Researcher: The target is arginine--tRNA ligase from a Candidatus Bathyarchaeota archaeon: MLNVSPLKVVNFTWDRVLNFEANSGPYIQYAYARANSILRKYGSASLPPAKPELLNHPLERRLIIELSKFPEVFQEAADQYRVESLTQYASRLAEAFNLFYDHLPVLKAEGDLKASRLWLVEGVRKVLGNCLSLMGIPTLKRM

The starting nanobody, numbered sequentially rather than by an antibody scheme, is: QVQLQESGGGLVQPGGSLRLSCAASGTTVSNYLMGWYRQAPGKERELVASITSDGETYYAESVEGRFTISRDNVKNTLYLQMNSLKPEDTAMYYCRDWRTESWGQGTQVTVSS

The predicted pose of the binder on its target:
């Protein structure tokens, strides 16, 4: 059985952290910052109940599909040390979110649709935050 | 660093056509989400069209069916084909790569008889 130590993972991912900064970093970070900003402008500590059946726009569906892939992508990155796959996933999620945000109102939407779209924004913030954190965890264990 | 230069604007009569170009350097137009925005005098910038890294296209309702976004990977150029132009399409048009927060100078489109 092949076992890979945390130290080996940290060393192996250093070059990928540098490539992240040069290639994908700003793209992912901007999307995270946009999601964060939307939730801060909303201002409430909690989100109202969502009605997922209202999320029928193709851009909403594209975003939901990308969000749903995170558990599998996370497991593959952890099990197989495929940080590149995590970076590619985060870039696709950022793209789907930017499309959604630029074409569909969130804070200016009304009622249950607003609540449901805010739930998508919260999901994006959590998943992109986790992706950014996971890309940094191997570096934090490096000597 | 990414640089974007818009061109192809001009004066055209209602019902006419124009094709805008956005020459890119420091990136390829096929690698990232790209788009066209416009800003009429006294109004906020609004999204006109987007093209994804995998080539899917999306349009504002006001231009759907009249405008077509595309790109040419050989020339590293983003295009906006604008048909059936109306006076309300009069605006400064900008292209955008989502990695930058800066806007270029844009290209003016004026639709009047």
């Amino acid at each position: 059985m092949l076992n890979v130590s945390p130290l080996k993972v940290v060393n192996f991912t250093w070059d990928r952290v540098l490539n992240f900064e040069a290639n994908s970093g700003p793209y992912i970070q901007y999307a995270y910052a946009r999601a964060n900003s939307i939730l801060r402008k909303y201002g409430s500590a909690s989100l109202p109940p969502a009605k997922p059946e209202l999320l029928n726009h193709p851009l909403e569906r594209r975003l939901i599909i990308e969000l749903s892939k995170f558990p599998e992508v996370f497991q593959e990155a952890a099990d197989q040390y495929r940080v590149e796959s995590l970076t590619q996933y985060a870039s696709r999620l950022a793209e789907a979110f930017n499309l959604f945000y630029d074409h569909l109102p969130v804070l200016k939407a009304e009622g249950d649709l607003k609540a449901s779209r805010l739930w998508l924004v919260e999901g994006v913030r959590k998943v992109l935050g986790n992706c950014l954190s996971l890309m940094g965890i191997p570096t934090l264990k490096r000597m | 660093q990414v640089q974007l230069q818009e061109s192809g604007g001009g004066l055209v009569q209602p019902g006419g056509s124009l094709r805008l170009s956005c020459a890119a350097s420091g990136t390829t137009v096929s690698n990232y989400l790209m788009g066209w925005y416009r800003q009429a005098p006294g109004k906020e910038r609004e999204l006109v069209a987007s093209i994804t890294s995998d080539g899917e296209t999306y349009y504002a309702e006001s231009v759907e069916g009249r405008f077509t976004i595309s790109r040419d990977n050989v020339k590293n150029t983003l295009y906006l084909q604008m048909n059936s132009l109306k006076p309300e399409d009069t605006a400064m048009y900008y292209c955008r790569d989502w990695r930058t927060e800066s806007w270029g100078q844009g290209t003016q489109v004026t639709v009047s008889s």

Modeller: Every structure and every effect on binding here is a computed prediction, not a measurement.

Researcher: Binder Y58 rests against target L59 and L99. Tighter or looser binding after Y58G?

Modeller: Far looser, by prediction, with no reliable pose. Glycine removes the whole ring, probably leaving both leucines without their hydrophobic cover.

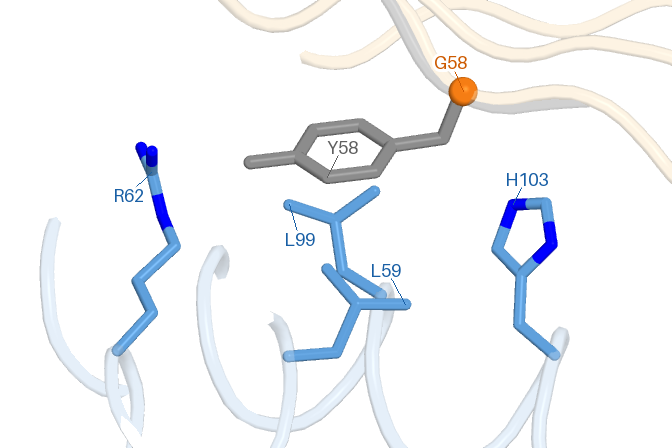
Y58G, overlaid on the parent's pose, with the old side chain gray, the new residue orange, and target L59, R62 and L99 blue. These views use one predicted model apiece and draw its polar contacts as dashes; a bond that most other predictions lack is treated as absent in the text.

Researcher: In CDR1, Y32 hydrogen-bonds to the target's N23 backbone and touches its Y27, while L33 meets target E95, N98 and L99. How does the Y32R, L33Q mutant compare with the parent?

Modeller: Its predicted affinity falls short, and its placement is uncertain. Two polar side chains may pack less well here, but their effects cannot be separated.

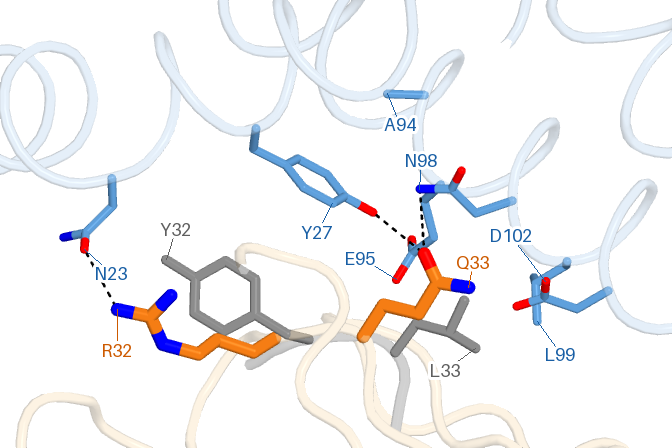
Y32R and L33Q near target N23, Y27, E95, N98 and L99.

Researcher: Binder L33 and T52 both contact target E95 and L99. Does the L33D, T52H mutant bind less well than the parent?

Modeller: Yes, far less well in the prediction, which finds no convincing pose. Aspartate may be repelled by target E95, and histidine may crowd the same patch.

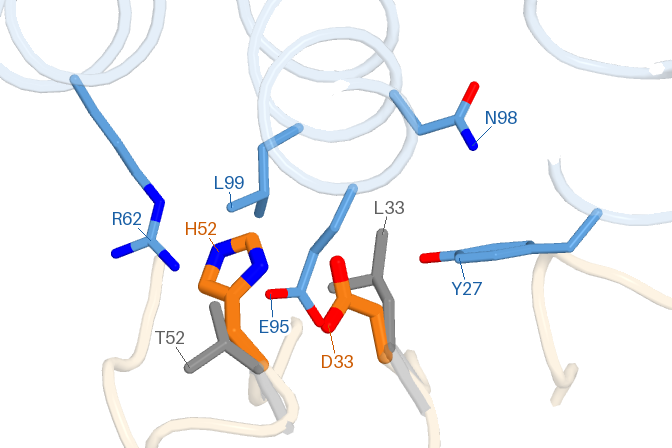
L33D and T52H, overlaid on the parent's pose, with target E95, N98 and L99.

Researcher: Binder Y59 only grazes target H103. Before I order Y59I, does it hurt binding?

Modeller: No, it is predicted to be essentially neutral, and the parent stays. Isoleucine makes no lasting contact, suggesting this CDR2 position contributes little.

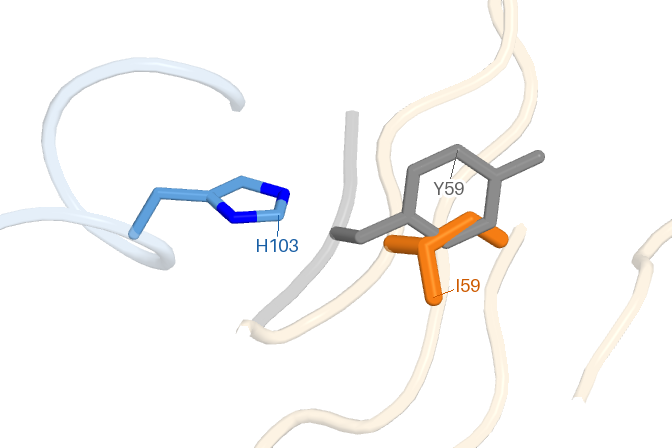
Y59I with target H103.

Researcher: Y58R with Y59K replaces the ring on the target's leucines and its neighbour by target H103. Would that be a step backward?

Modeller: Yes, predicted binding worsens greatly, and no dependable pose emerges. Charged side chains probably suit the leucine patch poorly, though either replacement could contribute.

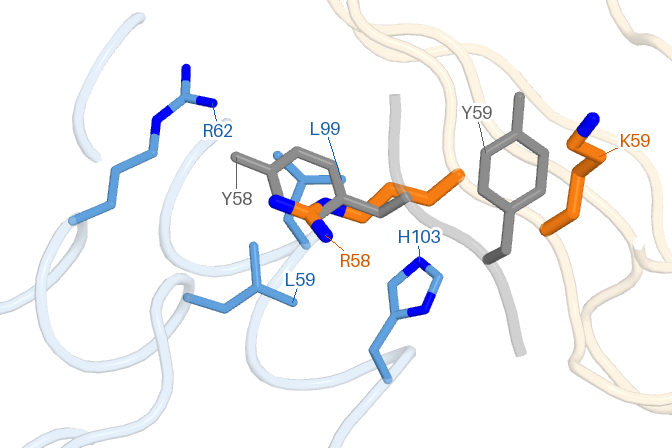
Y58R and Y59K with target L59, R62, L99 and H103.

Researcher: In CDR3, E101 lies against target Y30. Tighter or looser after E101Q?

Modeller: Tighter, as modelled, so this becomes the parent. Glutamine keeps that contact and hydrogen-bonds to target R34. Binder Y37 gains packing against target D102, while binder W98 loses its hydrogen bond to that residue. The neutral amide may fit better, although the contacts do not explain why glutamate fails to pair with the arginine.

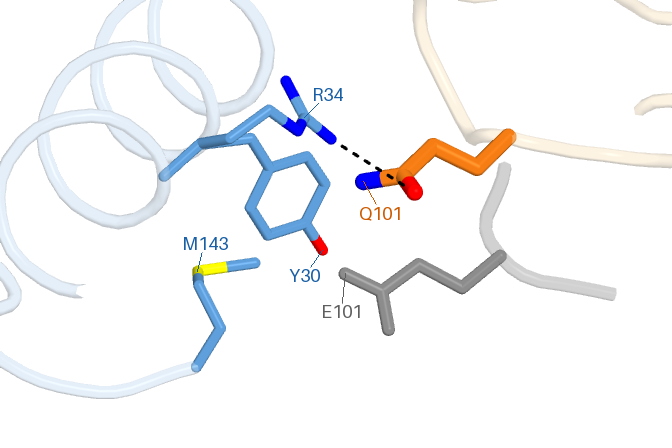
E101Q with target Y30 and R34.

Researcher: Binder Y58 now also hydrogen-bonds to target R62. Binder R99 bonds to the target's A22 backbone and touches its N23 and Y27. How does Y58E with R99S compare?

Modeller: It falls far short of the parent in predicted affinity and cannot be placed reliably. Glutamate might pair with target R62 but probably covers the leucines poorly, and serine lacks arginine's reach.

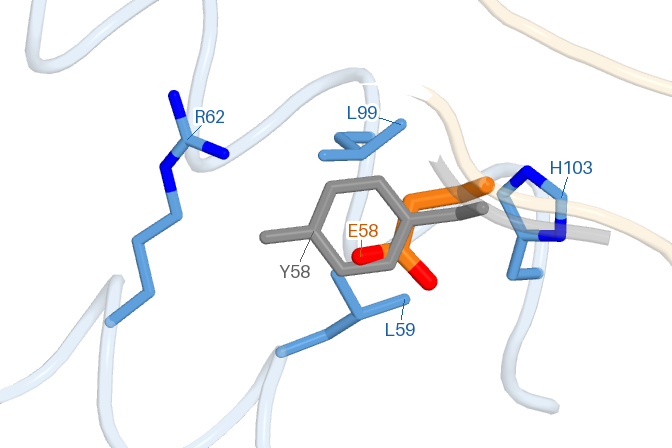
Y58E with target L59, R62 and L99.

Researcher: Binder T52 touches target E95, and binder W98 lies against target R34, N98 and D102. Does the T52V, W98R mutant bind less well?

Modeller: Yes, much less well by prediction, with its pose unresolved. Losing the broad ring and bringing positive charge near target R34 is a plausible cause, but valine's share is unknown.

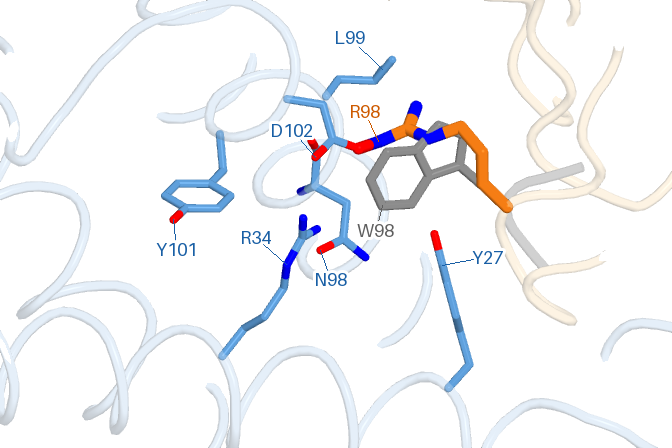
W98R with target R34, N98 and D102.

Researcher: Binder Y32 bonds to the target's N23 and S24 backbone and leans on its Y27, while binder Y58 spans target L59, L99 and R62. Before I order Y32M with Y58W, does the pair hurt?

Modeller: Yes, predicted binding suffers badly, leaving no trustworthy pose. Methionine lacks tyrosine's hydroxyl and tryptophan may be too bulky; either could matter.

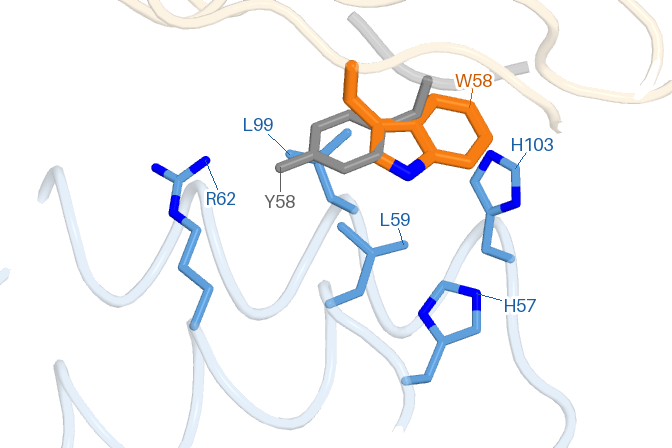
Y58W with target H57, L59, R62 and L99.

Researcher: Would Y58T alone, at that same leucine and arginine patch, be a step backward?

Modeller: Yes, modelled binding worsens sharply, and the placement is unclear. Threonine has a hydroxyl, but is probably too short to cover the target's leucines and reach its R62.

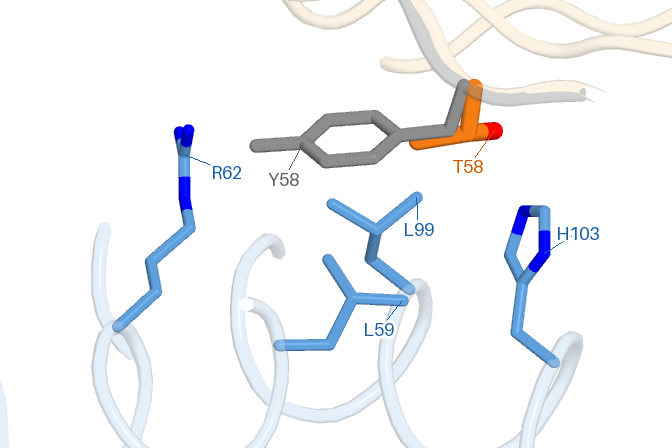
Y58T, overlaid on the parent's pose, with target L59, R62 and L99.

Researcher: Y58V puts a purely hydrophobic side chain over those leucines. Tighter or looser?

Modeller: Much looser in the prediction, again without a settled pose. Hydrophobicity alone seems insufficient without tyrosine's length and flat surface.

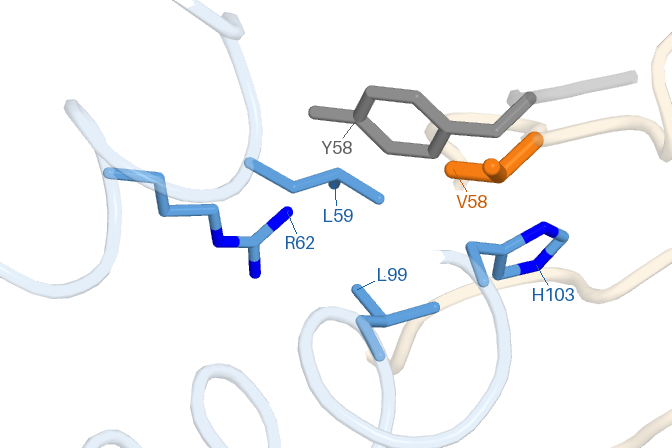
Y58V with target L59, R62 and L99.

Researcher: Binder T52 contacts target E95, and binder R99 contacts target A22, N23 and Y27. How does T52I with R99M compare with the parent?

Modeller: It outperforms the parent in predicted affinity, and both replacements carry forward. Isoleucine reaches target L99 as well as E95. Methionine stays against target N23 and Y27 without the bond to A22. Binder Y32 loses its bond to the target's N23 backbone, and binder D54 no longer sits near the like-charged target E95. Better nonpolar packing and less repulsion may outweigh the lost bonds, but neither replacement can take sole credit.

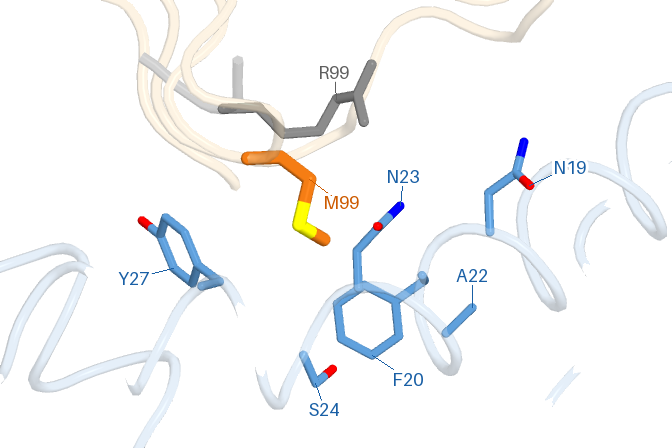
R99M with target A22, N23 and Y27.

Researcher: Binder N31 has no stable contact, while Y58 still holds target L59, L99 and R62. Does the N31L, Y58F mutant bind less well?

Modeller: Yes, far less well as computed, with no credible pose. Phenylalanine keeps the ring but drops the hydroxyl, so the bond to target R62 may matter, though N31L could also be responsible.

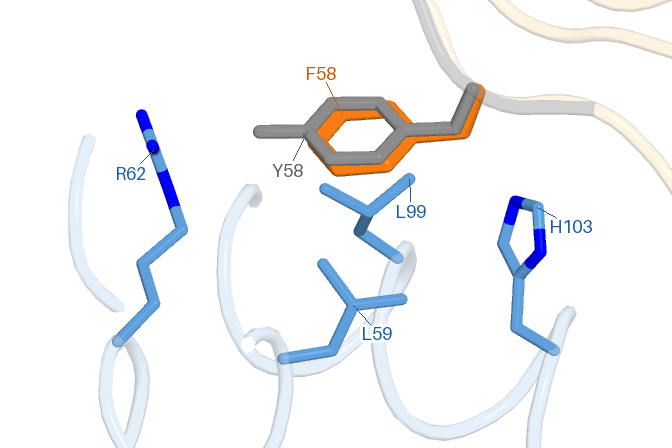
Y58F, overlaid on the parent's pose, with target L59, R62 and L99.

Researcher: Binder S30 has no regular partner, and Y32 now touches target F20 and Y27 and bonds to target S24. Before I order S30G with Y32G, does it hurt?

Modeller: No, it is predicted to help, and it becomes the parent. The backbone of binder G30 hydrogen-bonds to target R16, while G32 only brushes target Y27 and E95. Binder D54 loses its salt bridge to target R62. The glycines may together let CDR1 settle against the helix carrying target R16.

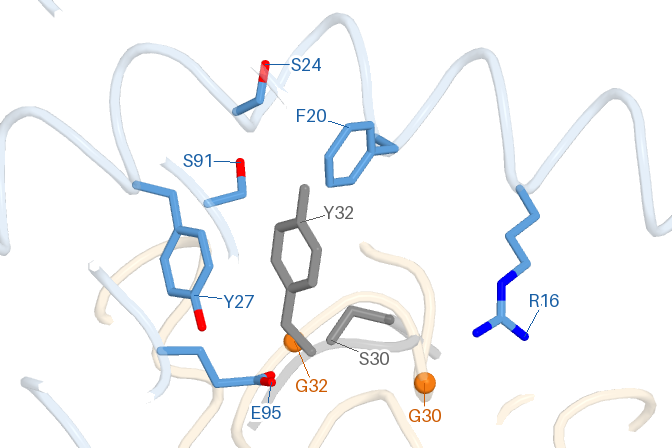
S30G and Y32G with target R16, F20, S24 and Y27.

Researcher: Binder N31 now hydrogen-bonds to the backbone and side chain of target R16 and touches target F20. Would N31L be a step backward?

Modeller: No, predicted binding more or less stands still, so the parent stays. Leucine lies against target R16, N19 and F20. Binder V29 gains a backbone bond to target R16, and binder W98 loses contact with target Y101. Packing apparently offsets asparagine's lost bonds. This points to Y58F in the earlier pair, although CDR1 has changed since.

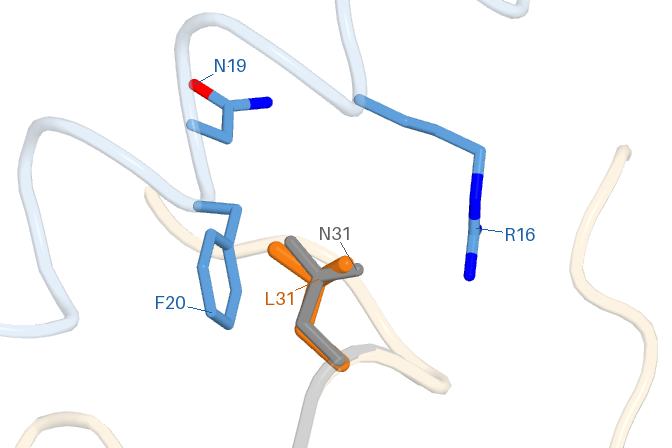
N31L with target R16, N19 and F20.

Researcher: Which design comes out best overall?

Modeller: The one carrying S30G, Y32G, T52I, R99M and E101Q. It is predicted to bind far better than the start, with moderate confidence in its interface: QVQLQESGGGLVQPGGSLRLSCAASGTTVGNGLMGWYRQAPGKERELVASIISDGETYYAESVEGRFTISRDNVKNTLYLQMNSLKPEDTAMYYCRDWMTQSWGQGTQVTVSS

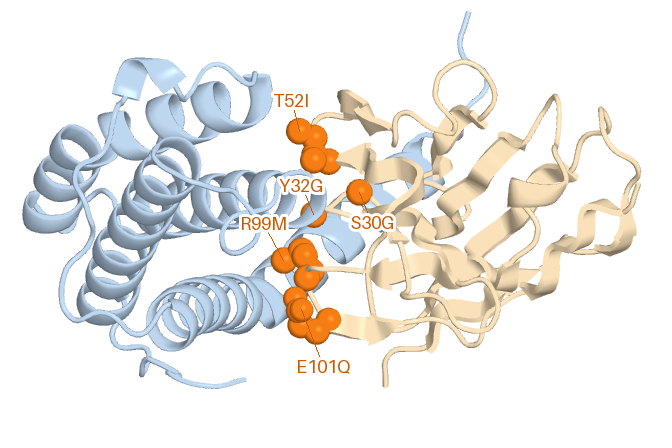
The final complex, with the target pale blue, the binder pale orange and the changed side chains as orange spheres.

Researcher: What does this target want from a binder?

Modeller: The predictions favor tyrosine at binder position 58, covering target L59 and L99 and bonding to target R62. They favor hydrophobic L33 and I52 near target L99, W98 against target N98 and D102, and M99 on target Y27, although that evidence comes from paired replacements. They also favor neutral Q101 by target R34, and glycines together at binder positions 30 and 32.

The modelled polar contacts include binder Y37, S50, S53 and E56 with target D102, H103, E95 and R62 respectively, none tested by replacement. Binder position 31 tolerates leucine, and 59 isoleucine. The predictions argue most strongly against replacing Y58, and more tentatively against polar side chains at binder position 33 or arginine at 98.